The target is a Roadblock/LAMTOR2 domain-containing protein from the yeast Komagataella, and the sequence here may cover just one domain of it. The binding site combines one face of a helix with neighbouring loops and parts of nearby strands.

Target sequence: MLHSRNIAKVLQQGFKPSQLTDESPLAVALITRDGELLSTAMEKSIISNSQVEGDSSFSKSTLSKNDLKIYSLVAIREYHSYQKTQAESGGKVENWHATTIGERRVLLYSIENTDLLLLSVTRLSYPGDIALIRSQILSETLAAGLQGFKLTAH

Starting design, a 91-residue helical minibinder: HSSSSSEERLRRIREAIRFLKEVRRQVEEGKIDELKGGKKALSFFGRQGFEGFDKEFMRAQHALIEAVDKGNKDKFLKAIDKMIEILEKSL

Computed backbone of the complex, before any changes:
Amino acid sequence: MLHSRNIAKVLQQGFKPSQLTDESPLAVALITRDGELLSTAMEKSIISNSQVEGDSSFSKSTLSKNDLKIYSLVAIREYHSYQKTQAESGGKVENWHATTIGERRVLLYSIENTDLLLLSVTRLSYPGDIALIRSQILSETLAAGLQGFKLTAH
Amino acid sequence: HSSSSSEERLRRIREAIRFLKEVRRQVEEGKIDELKGGKKALSFFGRQGFEGFDKEFMRAQHALIEAVDKGNKDKFLKAIDKMIEILEKSL
């Protein structure tokens, strides 16, 4: 069973470098179906210390926790709409959904045997197939560690 | 008649198998490295038309990514072989 510290370590694996891209995700998070952020890992901003003279033009390259909350709610709404559309048409419902918000891709991934979701935020230039494949592996790791865990009060 | 969607799916799967076998051969023979081979293999499947590939196929794609990142040719060839195997079972 994963503890909260171990959940954060698993989310950090989403930032492992790859030779297939020189970019990294902006954020990876474990969220509830209601959009509550249970655990987050966010890209460290190398340019956040104002070394760049146009720091106002680069501030939109960083992701705030408030942005992440908004993304989670929008992504959940879009996922529910997708699920409804597929159910009405008899289509297959994937355990993931991608939504574009501004210049960012927001990937939502249902974690097997839980009522929790994995959220991934990347720039659009980040390869979408790598984001999806890595999210699948993170979701499997989280599912194994969260088995038997219930999102309940005390 | 566009009712050939099942035939189109099988045609796409056979095309994907041929493509992966060629990438495998080029990497095995050293004509391209694992990085170039991996980019070719992954970008091929970024298009629609391979709906229904499940967790097993994505695990094989992940093994391909890991092999590229480690520069491990043997693991690269094993990952491509697994992708081909899964596709062949889909025929």

The target's helix presents the hydrophobic Leu132, Ile133 and Ile137 between the acidic Asp129 and Glu140, and a nearby loop contributes Lys16 through Leu20. The binder meets this surface mainly with its third helix, with some help from its second. All structures and outcomes below are computed predictions, and none comes from an experiment. Each variant is built on, and compared with, the best design so far, called the incumbent.

## Variant 1: H62Y

The binder's His62, in helix 3, rests against the target's Ile133 and Ile137. With tyrosine here, predicted affinity decreases, and the starting design stays. Tyr62 touches the same isoleucines, so the contacts don't explain the loss.

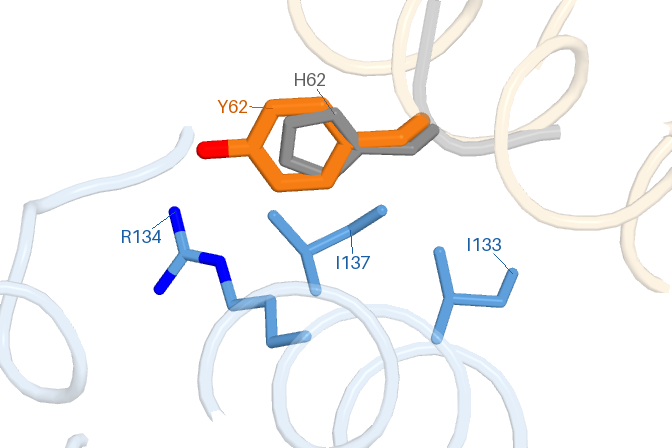
H62Y, with the old side chain in gray, the new one in orange, and the target's Ile133, Arg134 and Ile137 in blue. Each close-up shows one of several predicted models, with close polar atoms joined by dashes; only those that persist from model to model count as bonds in the text.

## Variant 2: L42M

In binder helix 2, Leu42 contacts the target's Leu20. Methionine is predicted to boost binding, and this variant becomes the incumbent.

Met42 lies against the target's Asp129 instead. Elsewhere, the binder gains backbone hydrogen bonds from Gly46 to Asp129 and from Lys55 to the target's Gln136, while its Met58 picks up Ile133. The more flexible side chain may let the binder settle better against the target helix.

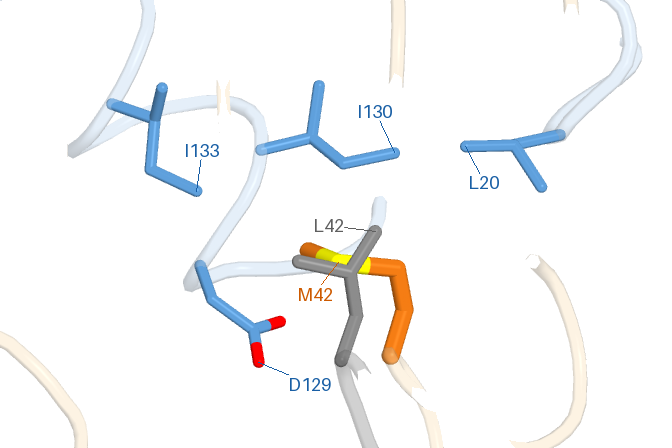
L42M beside the target's Leu20, Asp129, Ile130 and Ile133.

## Variant 3: E66Q

Glu66 in binder helix 3 forms a salt bridge with the target's Lys16. When it becomes a neutral glutamine, the modelled interaction gets weaker, so glutamate stays.

Gln66 has no lasting contact with the target. The binder's Phe50 now touches the target's Asp129 and Leu132, but the Gly46 hydrogen bond is gone. Losing a negative charge near Lys16 is a plausible cause of the decline.

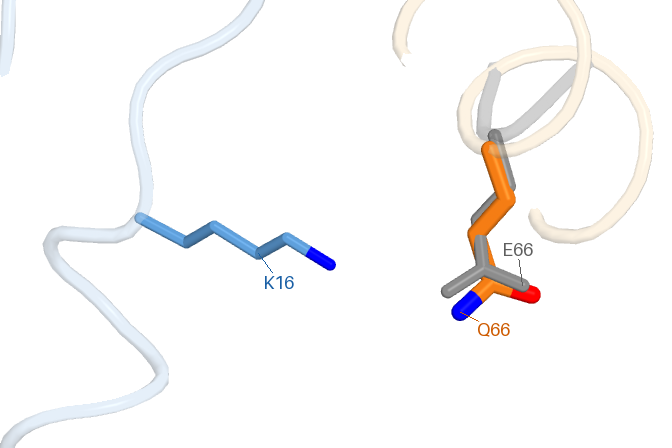
E66Q and the target's Lys16.

## Variant 4: I65G

This mutation removes the side chain of Ile65, which reaches from binder helix 3 to the target's Leu20 and Ile133. Predicted affinity decreases sharply, and the variant is dropped.

The binder can no longer be placed on the target with confidence. Glycine probably leaves a hole in the hydrophobic contact spanning the target's loop and helix, and it may also destabilize the binder's own helix.

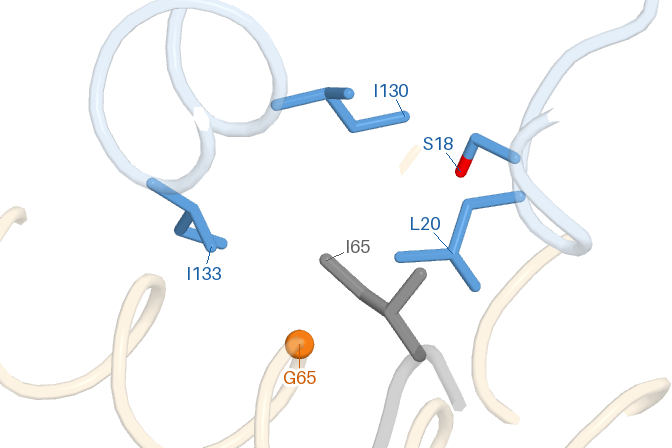
I65G among the target's Ser18, Leu20, Ile130 and Ile133.

## Variant 5: V68F

One turn further along the binder helix, Val68 sits against the target's Leu20. The phenylalanine variant is a far poorer predicted binder and is not kept. No reliable bound arrangement emerges, which suggests that a large, rigid ring cannot fit where the compact valine does.

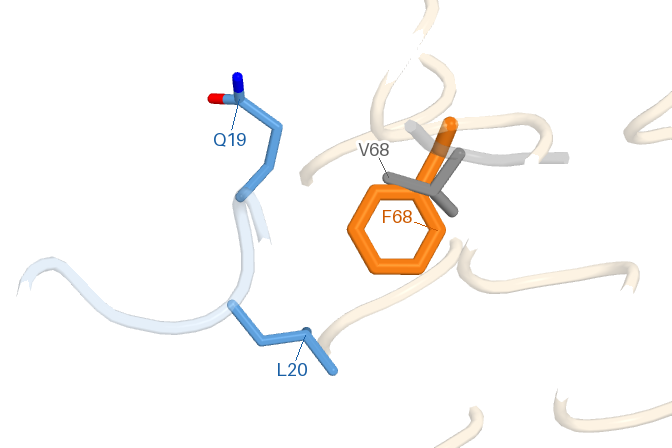
V68F next to the target's Gln19 and Leu20.

## Variant 6: G46R

Gly46, in binder helix 2, meets the target's Asp129 through a backbone hydrogen bond. With arginine in its place, predicted affinity increases, and the new incumbent carries both L42M and G46R.

Arg46 lies along the target's Pro127 and Asp129 and forms a salt bridge with the aspartate. The binder's Glu51 also comes to rest against Asp129. The gain likely reflects both charge pairing and added contact surface where there was no side chain.

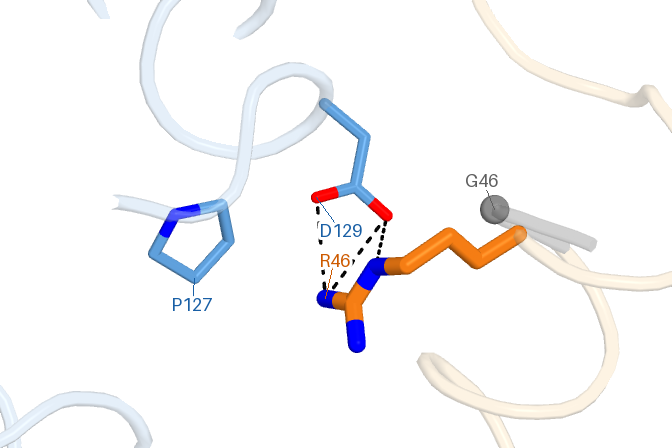
G46R with the target's Pro127 and Asp129.

## Variant 7: E51V

From a binder loop, Glu51 touches the target's Asp129 and hydrogen-bonds to its backbone. Valine is inferior by the score, so the incumbent stands.

Val51 contacts the target's Asp129 and Leu132, and the binder's Met42 regains a contact with Asp129. A valine side chain cannot hydrogen-bond, however, and the extra packing may not make up for losing a polar group at the start of the target helix.

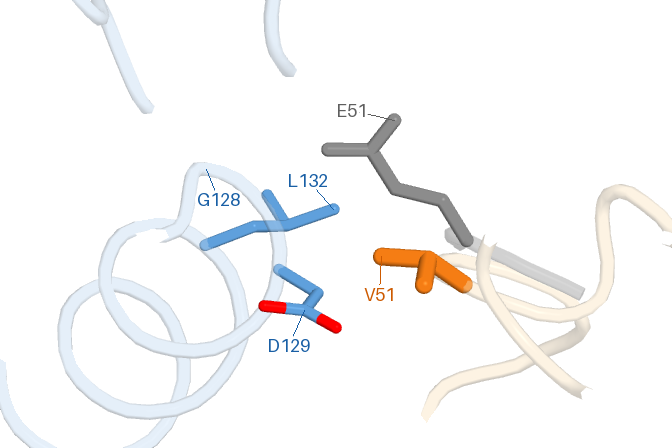
E51V near the target's Gly128, Asp129 and Leu132.

## Variant 8: H62Y

Tyrosine again replaces the binder's His62, which still touches the target's Ile133 and Ile137, now with L42M and G46R present. Predicted affinity is essentially unchanged, and histidine stays. Tyr62 keeps the same partners, so the larger ring shows no advantage in either background.

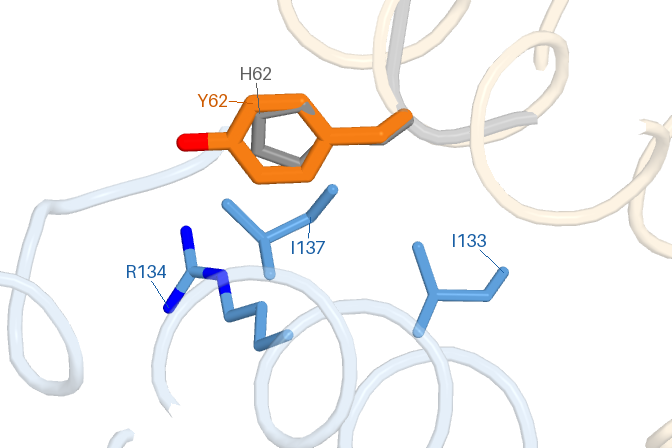
H62Y alongside the target's Ile133, Arg134 and Ile137.

## Variant 9: I80V

Ile80 belongs to binder helix 4 and has no persistent contact with the target. Shortening it to valine leaves the modelled interaction about level, and the mutation is not carried forward. Val80 is also away from the interface, which probably explains the indifference.

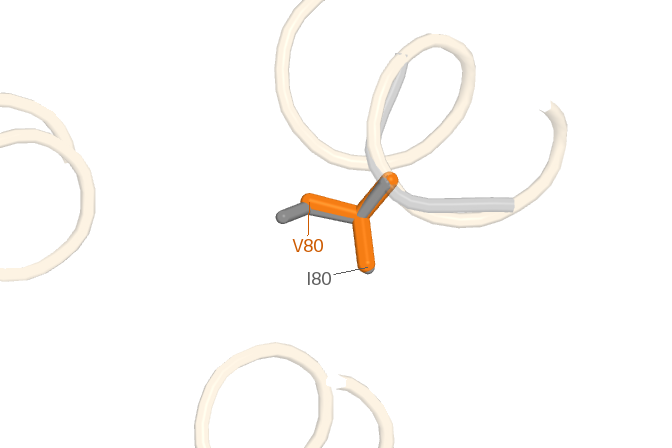
I80V, with no target residue close enough to be drawn.

## Variant 10: M58R

Met58 in binder helix 3 lies across the target's Leu132, Ile133 and Gln136. The arginine variant is a comparable predicted binder and does not displace the incumbent.

Arg58 keeps those contacts and adds a hydrogen bond to Gln136, while the binder's Glu51 loses its bond to the target backbone. Arginine's aliphatic stem apparently stands in for methionine, and the polar changes may offset each other.

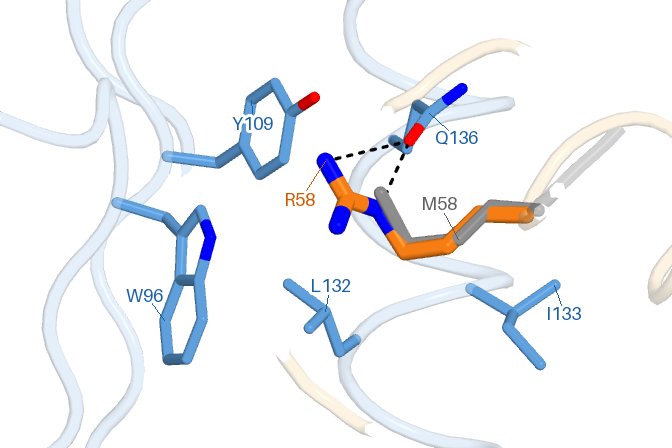
M58R with the target's Trp96, Tyr109, Leu132, Ile133 and Gln136.

## Variant 11: Q61R

The binder's Gln61, also in helix 3, leans on the target's Ile133. Arginine here is predicted to diminish binding and is left behind.

Arg61 nevertheless keeps Ile133 and gains a salt bridge to the target's Asp129. The binder's Met42 picks up the target's Ile130, while Met58 loses Gln136. Since Arg46 already pairs with Asp129, another arginine may add little while disturbing nearby packing.

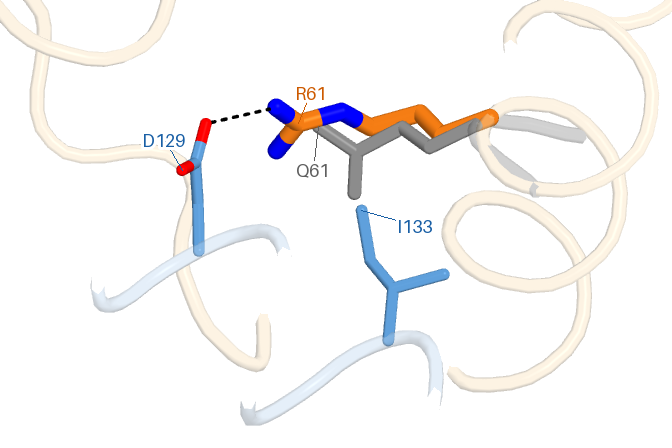
Q61R beside the target's Asp129 and Ile133.

## Variant 12: R46K

Lysine replaces the binder's Arg46, which covers the target's Pro127 and forms the salt bridge with Asp129. The modelled interaction gets weaker, so arginine remains.

Lys46 only grazes Asp129. Positive charge alone seems insufficient here, and arginine's longer reach and broad guanidinium group probably matter.

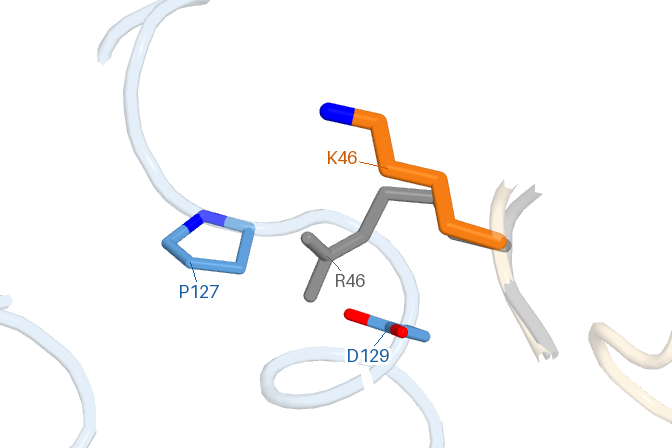
R46K near the target's Pro127 and Asp129.

## Variant 13: D69Y

Asp69, late in binder helix 3, hydrogen-bonds to the target's Ser18 and to the backbone of Gln19. Tyrosine causes a large decrease in predicted affinity and is rejected.

The variant has no dependable docked position. A small carboxylate suits hydrogen bonding to a loop, and a bulky ring probably both breaks that network and crowds the site.

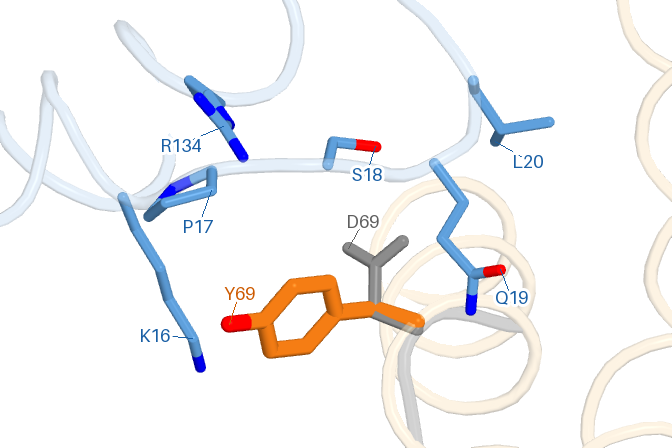
D69Y laid onto the earlier design's pose, with the target's Lys16 through Leu20 and Arg134.

## Variant 14: E66D

This mutation shortens the binder's Glu66, the salt-bridge partner of the target's Lys16. Predicted binding holds about steady, and the incumbent is retained.

Asp66 makes no stable target contact, and the binder's Glu51 loses its hydrogen bond to the target backbone. Both E66D and E66Q lose the bridge, yet only the neutral replacement is inferior by the score. Charge may therefore matter more than direct pairing, although the two were made on different incumbents.

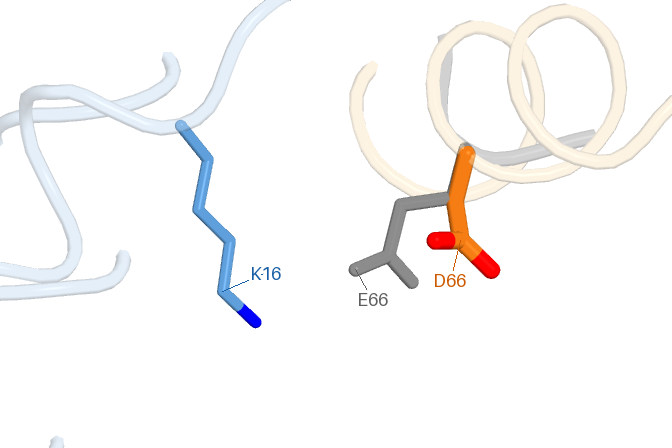
E66D and the target's Lys16.

## Variant 15: Q61F

Phenylalanine replaces the binder's Gln61, which touches the target's Ile133. The modelled interaction gets much weaker, and glutamine stays.

Phe61 still contacts Ile133, and the binder's Met42 gains the target's Leu20 and Ile130, but Glu51 loses both its hydrogen bond and its packing with the target's Asp129. The ring may shift the binder enough to pull that loop away.

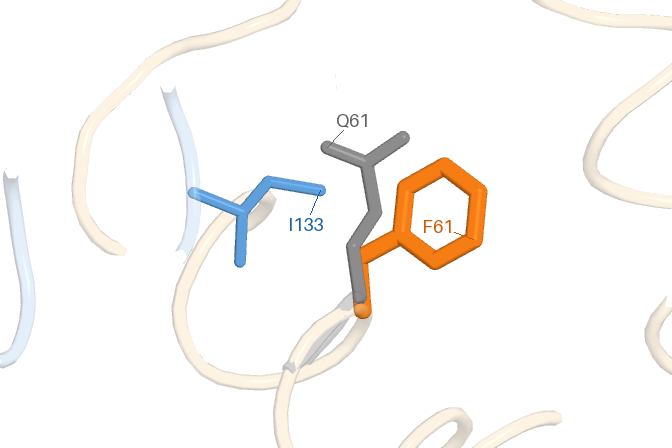
Q61F against the target's Ile133.

## The final design and what the predictions favor

The best design is variant 6, carrying L42M and G46R. It is a far better predicted binder than the starting design, and its interface is modelled with confidence.

Final sequence: HSSSSSEERLRRIREAIRFLKEVRRQVEEGKIDELKGGKKAMSFFRRQGFEGFDKEFMRAQHALIEAVDKGNKDKFLKAIDKMIEILEKSL

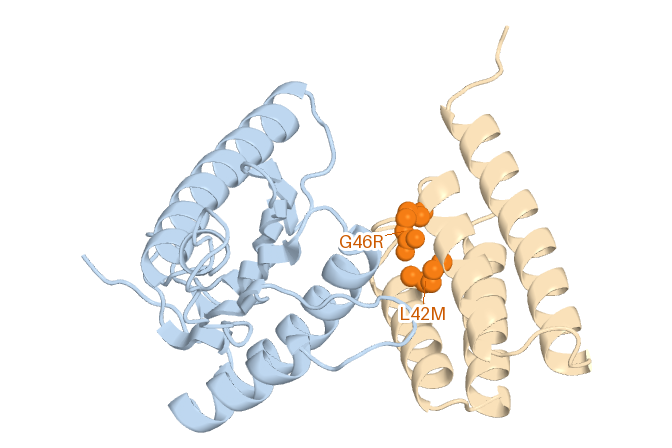
The whole final complex, with the target in pale blue, the binder in pale orange, and the side chains changed by L42M and G46R as orange spheres.

The predictions favor a binder helix that spans the target's Leu20 and Ile133 with aliphatic side chains, Ile65 and Val68, and holds the Ser18 and Gln19 loop through a small hydrogen-bonding Asp69. Around the target's Asp129, they favor arginine over lysine or glycine at binder position 46, and glutamate over valine at 51. Methionine is preferred to leucine at 42, perhaps indirectly, since it has no steady target contact in the final model.

Other binder positions allow some choice. Position 58 takes either methionine or arginine, position 66 takes either acid, and position 62 gains nothing from tyrosine. The changes to avoid most are removing the side chain at 65 and placing aromatic rings at 61, 68 or 69. Neutralizing 66 and putting arginine at 61 carry smaller predicted costs.